# Changing a minibinder against a Calditrichota NUDIX protein

An arginine stands out at this site, carrying a positive charge on a short helix beside a patch of leucine, isoleucine and valine side chains. It belongs to the target, a NUDIX domain-containing protein from Calditrichota. All structures and binding outcomes described here come from computation, and none has been measured.

Target sequence: MKSAKQANHETGARQKPEIGVGAVIMRNGRVLLVKRKNPPAENQWAIPGGRLRLGESLRRAAEREVKEETGIDIKAGEIVHVFEVIDRDAQGNIRFHYVIVDVRGEYLSGEPQPGDDALEAGWFSPHDLRGMEVNSSTREMLAEKFNFY

Starting binder sequence: DNEITEEDFALLRFILEDLKAFLEEYQAKVAAGELPSPNSPGAWGIDDFAALLAILEDWFNELSEEFGDQEEYDELAALIQYIKDTIAEYQQ

Structure prediction before any mutation:
């Protein structure tokens, strides 16, 4: 838990990274993206994803997050990208530290219906991305790992 | 001084076991000719695996500063080493 504003101290606070999982789902030359509701990357488009839960595999976390945020069923596959996100306040203190693991997802069924942490959800072509406010990490990963630009 | 360290070990172990499974599955698919070799576009690169493992190993080292040689410590150290050795085979 973090506040986006003034943080209350957390009893027993530990500045350990948390694990996040994202999913890259390609269908008919388009990628599934969500418009984020919350910081960081608020109001930017990114691949669906969220926090890993204890006792949950990376693949199950990806499948769960995609379902919660878009209503779409997928079969999660291999890991395709790993990176860190470290956010600091104006005093240089770490507000959050995530290790993000992105997996490939195979579309199974459903139509995008935004939910949970998503304002919007949809399928977008590489051309569509040029007019969209896409989170830079997502844009870079799609270009580098999938030649999607 | 609470239960934090035990929860952190449990989480770390679960992630490392999941990573081992991904790596073994990937090895099997490459050997069967079902996936391109590492470094193909869109494929998991061995460098990504190595980067994630390095992060997890740093985390392990921080947690293990408490009271050395427990059985769980030894098991996690061996698991980390197994994954490192496997990655090294692909980096040569």
């Amino acid at each position: 838990m973090k506040s986006a504003k003034q943080a209350n101290h957390e009893t027993g606070a530990r500045q350990k990274p948390e694990i996040g999982v994202g999913a890259v789902i390609m269908r008919n030359g388009r990628v599934l993206l969500v418009k984020r509701k919350n910081p960081p990357a608020e109001n930017q488009w990114a691949i669906p994803g969220g926090r890993l839960r204890l006792g949950e595999s990376l693949r199950r976390a990806a499948e769960r997050e995609v379902k919660e945020e878009t209503g779409i069923d997928i079969k999660a596959g291999e890991i395709v990208h790993v990176f860190e996100v470290i956010d600091r306040d104006a005093q240089g203190n770490i507000r959050f530290h995530y290790v993000i693991v992105d997996v490939r997802g195979e579309y199974l069924s459903g139509e995008p219906q935004p939910g949970d942490d998503a304002l919007e959800a949809g399928w977008f072509s590489p051309h569509d991305l040029r007019g969209m406010e896409v989170n830079s990490s997502t844009r870079e990963m799609l270009a580098e790992k999938f030649n999607f630009y | 001084d609470n239960e934090i360290t035990e929860e952190d070990f449990a989480l770390l172990r679960f992630i490392l076991e999941d990573l081992k499974a991904f790596l073994e599955e990937y090895q099997a698919k490459v050997a069967a000719g079902e996936l391109p070799s590492p470094n193909s576009p869109g494929a998991w690169g061995i460098d990504d695996f190595a980067a994630l493992l390095a992060i997890l190993e740093d985390w392990f080292n921080e947690l293990s500063e408490e009271f050395g040689d427990q059985e769980e410590y030894d098991e996690l150290a061996a698991l980390i080493q197994y994954i490192k050795d496997t990655i090294a085979e692909y980096q040569q």

The 92-residue binder meets the target mainly through its first two helices and the loop between them. Each trial starts from the best design so far, called the reference, and is compared with it.

## Trial 1: aspartate 18 to valine

What happens when valine replaces this aspartate in the binder's first helix? Predicted binding is far weaker. Asp18 rests against target Ser57 and Leu58 and hydrogen-bonds to the Leu58 backbone. With valine, the binder cannot be placed reliably, plausibly because a hydrocarbon side chain cannot accept that bond.

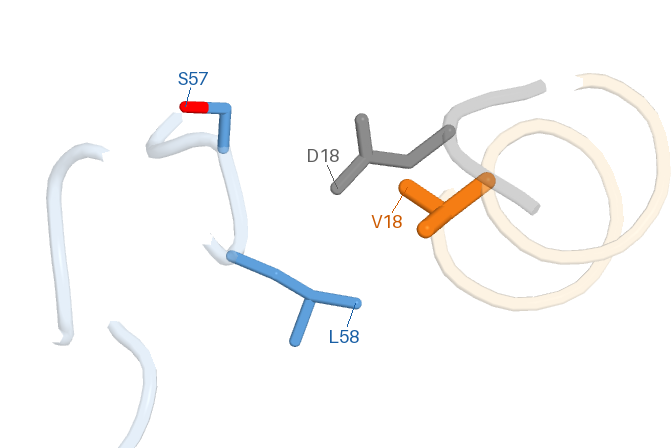
Aspartate 18 to valine, with the old side chain gray, the new one orange, and target Ser57 and Leu58 blue. Here and below, any dashes link polar atoms that lie close in one sampled model; the text goes by what most predictions agree on, which may be fewer bonds.

## Trial 2: leucine 11 to glutamine

How does a polar glutamine fare at position 11 of the first helix? It is predicted to improve binding and becomes part of the reference. Both side chains lie against target Leu54, but the binder shifts and its Glu66 gains a salt bridge with target Arg14. The benefit may come from this repositioning.

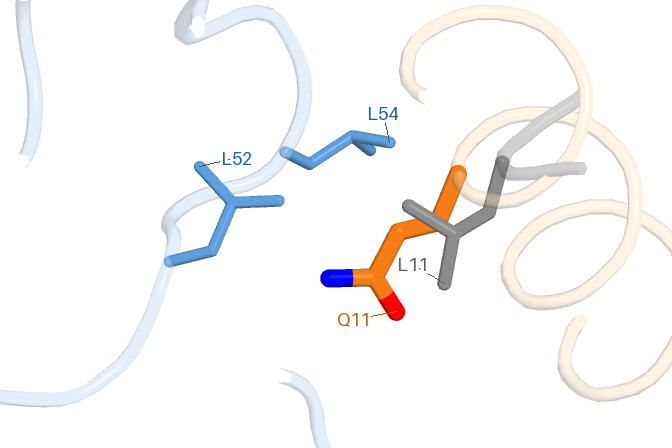
Leucine 11 to glutamine, with target Leu52 and Leu54.

## Trial 3: alanine 10 to aspartate

Does an aspartate at the neighboring position matter? The modelled interaction stays about the same, so the reference keeps alanine. Ala10 only grazes target Leu54, and Asp10 makes no lasting contact, suggesting a position at the interface's edge.

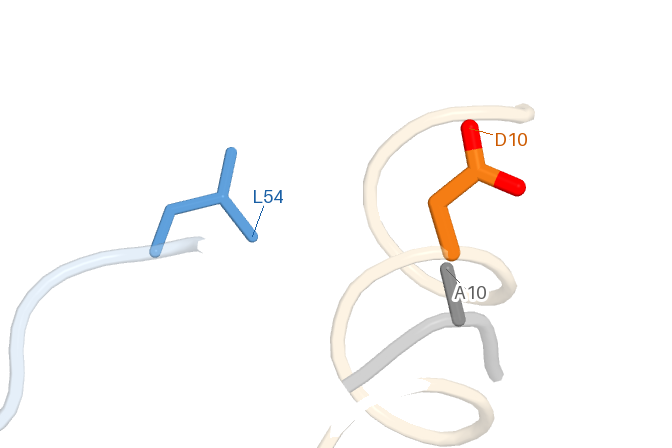
Alanine 10 to aspartate, with target Leu54.

## Trial 4: glutamate 7 to leucine, phenylalanine 14 to leucine, glutamate 65 to asparagine

What do these three helix changes do together? They are predicted to destabilize the complex and are dropped. Binder Phe14 covers target Leu54 and Gly55, whereas Leu14, in a shifted pose, reaches only Gly55. Position 7 loses a faint contact with Leu54, and position 65 has no steady partner either way. Reduced coverage may be responsible, but no change is isolated.

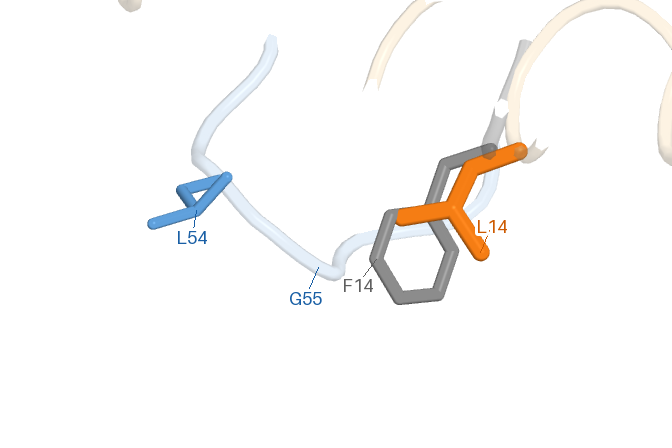
Phenylalanine 14 to leucine, with target Leu54 and Gly55.

## Trial 5: glutamate 25 to lysine

What follows from reversing this charge on the first helix? The modelled interaction gets weaker, and glutamate stays. Binder Glu25 forms a salt bridge with target Arg59, while Lys25 finds no stable partner and the pose moves. A positive side chain probably suits the arginine's surroundings poorly.

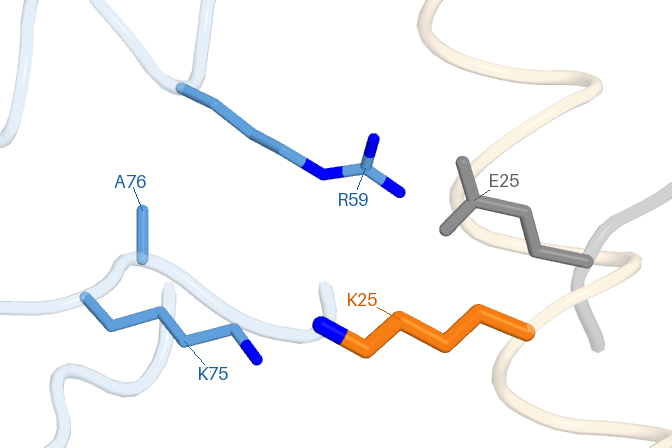
Glutamate 25 to lysine, with target Arg59, Lys75 and Ala76.

## Trial 6: aspartate 48 to methionine

How does methionine compare with aspartate here on the second helix? Predicted binding is essentially unchanged, and the reference stands. Asp48 contacts target His81 and forms a salt bridge with Lys145. Met48 instead lies along target Ile79, Val80 and His81 as the binder shifts, so added packing may offset the lost charge pair.

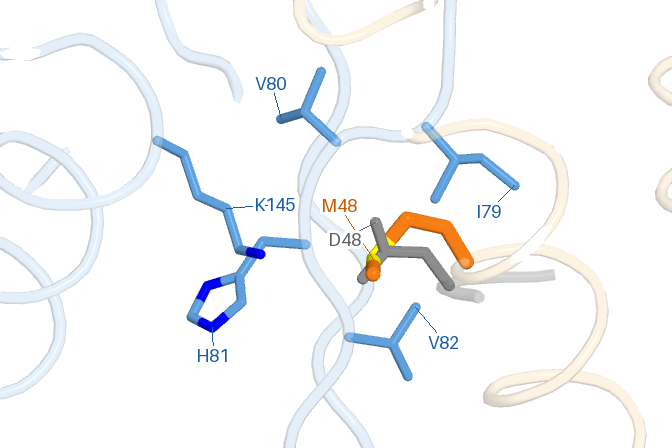
Aspartate 48 to methionine, with target Ile79, Val80, His81, Val82 and Lys145.

## Trial 7: glutamate 25 to aspartate, aspartate 48 to phenylalanine, phenylalanine 67 to leucine

What comes of combining these changes across both helices? The variant is expected to be a weaker binder and is set aside. Asp25 still pairs with target Arg59. Phe48 contacts target Ile79, Val80, His81 and Lys145 but cannot form the Lys145 salt bridge, and position 67 remains without a steady contact. The pose shifts, and binder Glu66 loses its bridge to target Arg14. The lost charge pairs may matter, though no single change can be blamed.

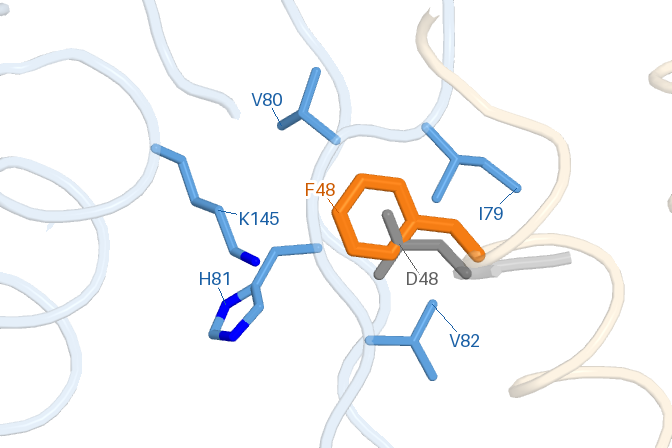
Aspartate 48 to phenylalanine, with target Ile79, Val80, His81, Val82 and Lys145.

## Trial 8: aspartate 18 to serine

What does a small, polar serine do at position 18? It is predicted to impair binding severely, so aspartate remains. No dependable pose emerges to replace the one with Asp18 against target Ser57 and Leu58. Polarity alone seems insufficient, perhaps because serine lacks the carboxylate's reach and charge.

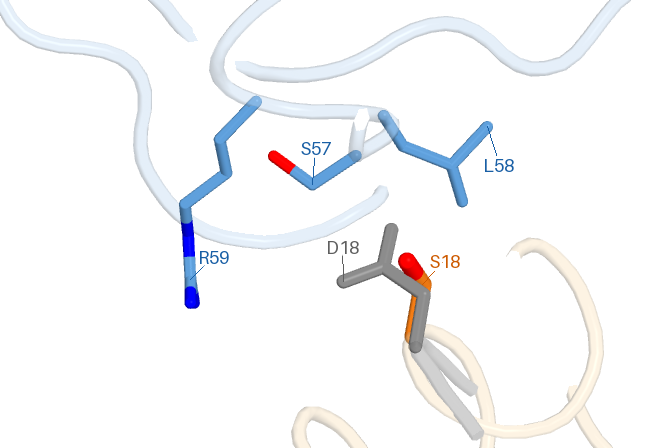
Aspartate 18 to serine, with target Ser57, Leu58 and Arg59.

## Trial 9: aspartate 1 to glutamate, asparagine 2 to valine, glutamate 25 to tryptophan

How do two changes at the chain's start combine with tryptophan at position 25? Predicted binding is much weaker, and none is kept. Binder Asp1 and Asn2 have no steady contacts in the reference, whereas Glu25 pairs with target Arg59. Losing that pair could contribute, but the variant's placement is too uncertain to show a cause.

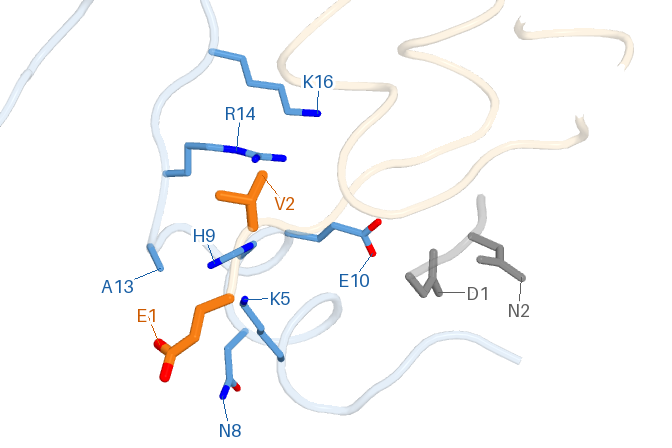
Aspartate 1 to glutamate and asparagine 2 to valine, laid onto the earlier design's pose, with target residues including Ala13, Arg14 and Lys16.

## Trial 10: leucine 63 to aspartate

What is the effect of an aspartate at position 63 of the second helix? The modelled interaction is about as strong as before, and leucine stays. Leu63 has no regular partner, while Asp63 forms a salt bridge with target Lys16. The shifted pose also pairs binder Lys29 with target Glu78. Such bridges may only repay the cost of taking their charges out of water.

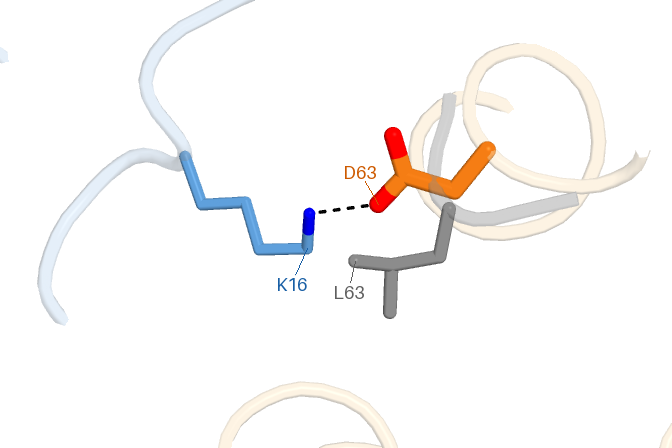
Leucine 63 to aspartate, with target Lys16.

## Trial 11: proline 41 to arginine

What happens with arginine in the loop between the helices? This change is predicted to stabilize the complex and is carried forward. Pro41 makes no sustained contact, but Arg41 hydrogen-bonds to the backbone of target Ala143 and Glu144. As the pose adjusts, binder Ile15 leaves target Ile19, and binder Glu66 loses its bridge to Arg14. Arginine's long reach and ability to donate hydrogen bonds appear to outweigh those losses.

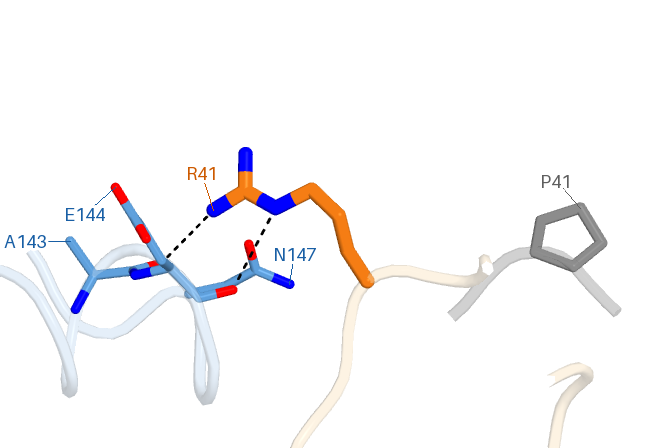
Proline 41 to arginine, with the old binder laid onto the new pose beside target Ala143, Glu144 and Asn147.

## Trial 12: aspartate 18 to glutamate

Does lengthening the acid at position 18 make a difference? Predicted binding is weaker, so the reference retains aspartate. Glu18 preserves the contacts with target Ser57 and Leu58, including the backbone hydrogen bond. The binder moves, however: its Arg41 meets target Phe146, and its Asp48 loses a hydrogen bond to the target Val82 backbone. The extra methylene may maintain the local bond at the expense of the wider fit.

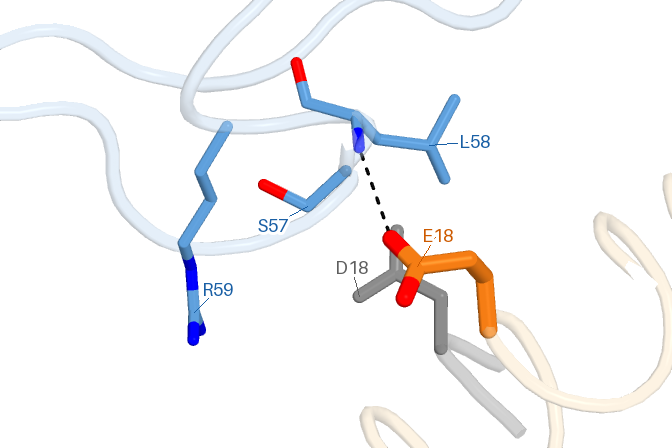
Aspartate 18 to glutamate, with target Ser57, Leu58 and Arg59.

## Trial 13: serine 40 to glutamine

How does the connecting loop respond to glutamine at position 40? Predicted binding holds level, and serine stays. Neither residue engages the target consistently, which fits the lack of effect.

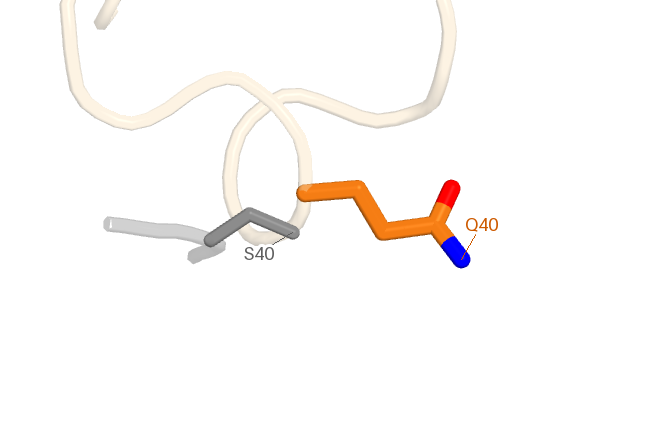
Serine 40 to glutamine, with no target residue near enough to draw.

## Trial 14: phenylalanine 22 to methionine

What if methionine replaces this ring on the first helix? The modelled interaction gets stronger, giving a new reference. Phe22 touches target Leu58, Arg59, Glu78 and Ile79, while Met22 keeps only Arg59 and Ile79. In the altered pose, binder Gln11 hydrogen-bonds to target Lys16 and binder Asp48 meets Val80, although binder Asp18 loses its packing against Leu58. A flexible side chain may let the helices settle more comfortably.

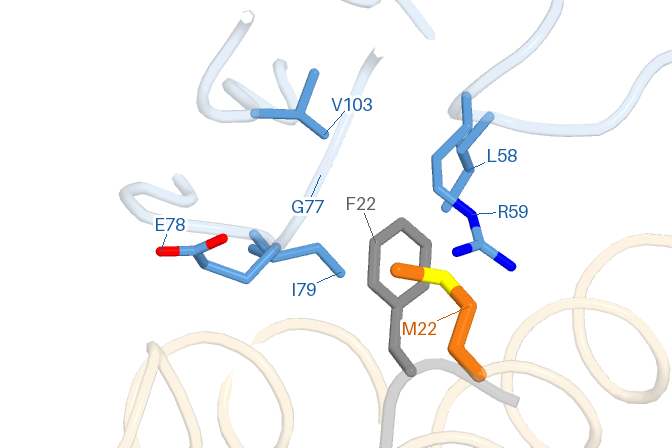
Phenylalanine 22 to methionine, with target Leu58, Arg59, Gly77, Glu78, Ile79 and Val103.

## Trial 15: phenylalanine 14 to isoleucine, alanine 51 to lysine, glutamate 62 to leucine

How does the binder fare with these three helix changes? It is expected to be a stronger binder, and all three enter the reference. Position 14 exchanges target Gly55 and Glu56 for Gly55 and Ser57. Where Ala51 has no steady contact, Lys51 lies against target Val82 and hydrogen-bonds to its backbone. Leu62 rests on target Arg14, which Glu62 only brushes.

The pose also shifts. Binder Asn2 and Ile4 gain backbone-to-backbone hydrogen bonds with target Lys16 and Arg14, respectively, while binder Gln11 loses its bond to Lys16. Any of the new contacts could help, and the credit cannot be divided.

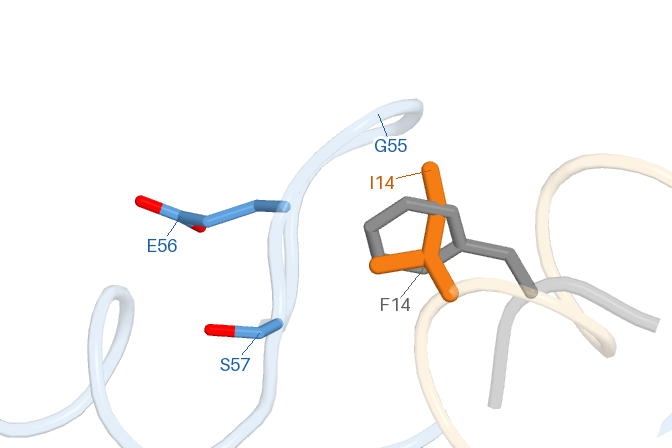
Phenylalanine 14 to isoleucine, with target Gly55, Glu56 and Ser57.

## Trial 16: glycine 45 to phenylalanine

What does an aromatic ring do at this loop position? It leaves predicted binding much the same and is not adopted. Like Gly45, Phe45 only skims target Ile79, so the added bulk apparently finds little to pack against.

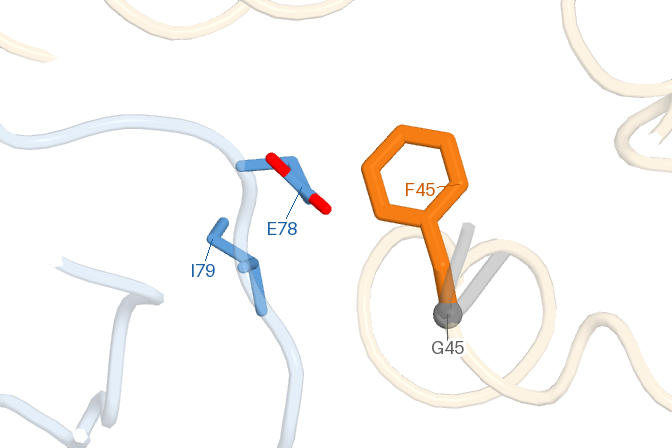
Glycine 45 to phenylalanine, with target Glu78 and Ile79.

## Trial 17: isoleucine 4 to proline, isoleucine 15 to leucine, serine 40 to glutamine

What results from these two loop changes and one helix change? Together they are predicted to impair binding, and the reference stands. Pro4 loses Ile4's contacts with target Arg14 and Lys16, including the backbone bond. Binder Asn2 loses its bond to Lys16, and binder Asp8 and Asp18 lose packing against target Lys16 and Arg59, respectively. Leu15 still meets target Leu52 and Leu58, and position 40 remains unengaged. Proline, rigid and lacking a backbone NH, is the likeliest cause, though it is not tested alone.

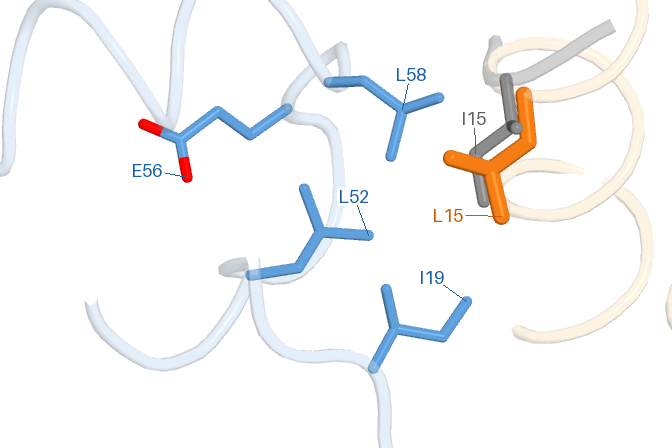
Isoleucine 15 to leucine, with target Ile19, Leu52, Glu56 and Leu58.

## Trial 18: tryptophan 44 to asparagine

What happens when asparagine replaces the loop's tryptophan? The modelled interaction hardly differs, and tryptophan stays. Trp44 leans on target Glu78, whereas Asn44 just reaches target Lys145, and binder Trp59 loses contact with target Pro17. These lost contacts seem to contribute little.

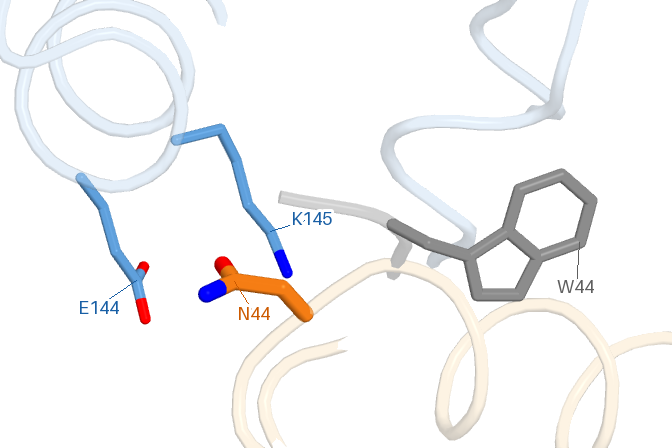
Tryptophan 44 to asparagine, with the old binder laid onto the new pose beside target Glu144 and Lys145.

## The resulting design and what the target favors

The best design is the reference from trial 15, whose predicted binding is far stronger than the starting binder's. It carries Gln11, Ile14, Met22, Arg41, Lys51 and Leu62.

Final binder sequence: DNEITEEDFAQLRIILEDLKAMLEEYQAKVAAGELPSPNSRGAWGIDDFAKLLAILEDWFNLLSEEFGDQEEYDELAALIQYIKDTIAEYQQ

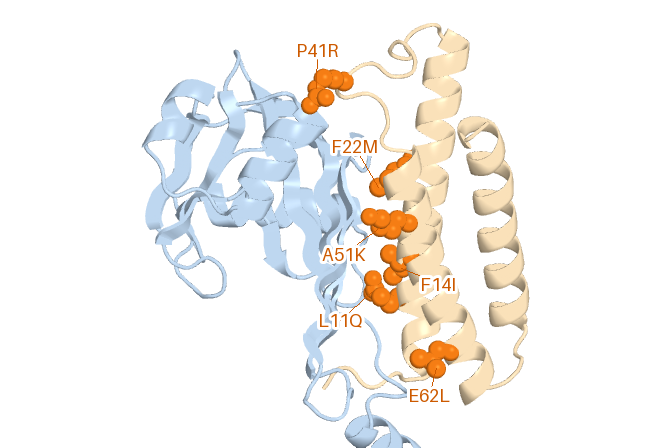
The final complex, with the target pale blue, the binder pale orange, and side chains that differ from the start as orange spheres.

Above all, the predictions favor aspartate at binder position 18, which in the final model hydrogen-bonds to the backbone of target Leu58 and Arg59. It and binder Glu25 both form salt bridges with Arg59. Along the same helix, glutamine is favored over leucine at 11, and flexible methionine over phenylalanine at 22.

The models also favor reaching the target's backbone, as binder Arg41 does. Lys51 does so too, though it is supported only together with Ile14 and Leu62, and the binder's Asn2 and Ile4 pair with the target's backbone through their own. Nonpolar binder residues Ile15, Phe49, Leu52 and Ile55 cover the target's hydrophobic patch, but their individual contributions are untested.

The predictions argue against a neutral or longer side chain at 18, a positive charge at 25 and, less certainly, proline at 4. Added bulk at 40 or 45 and an extra salt bridge from 63 bring no clear predicted gain.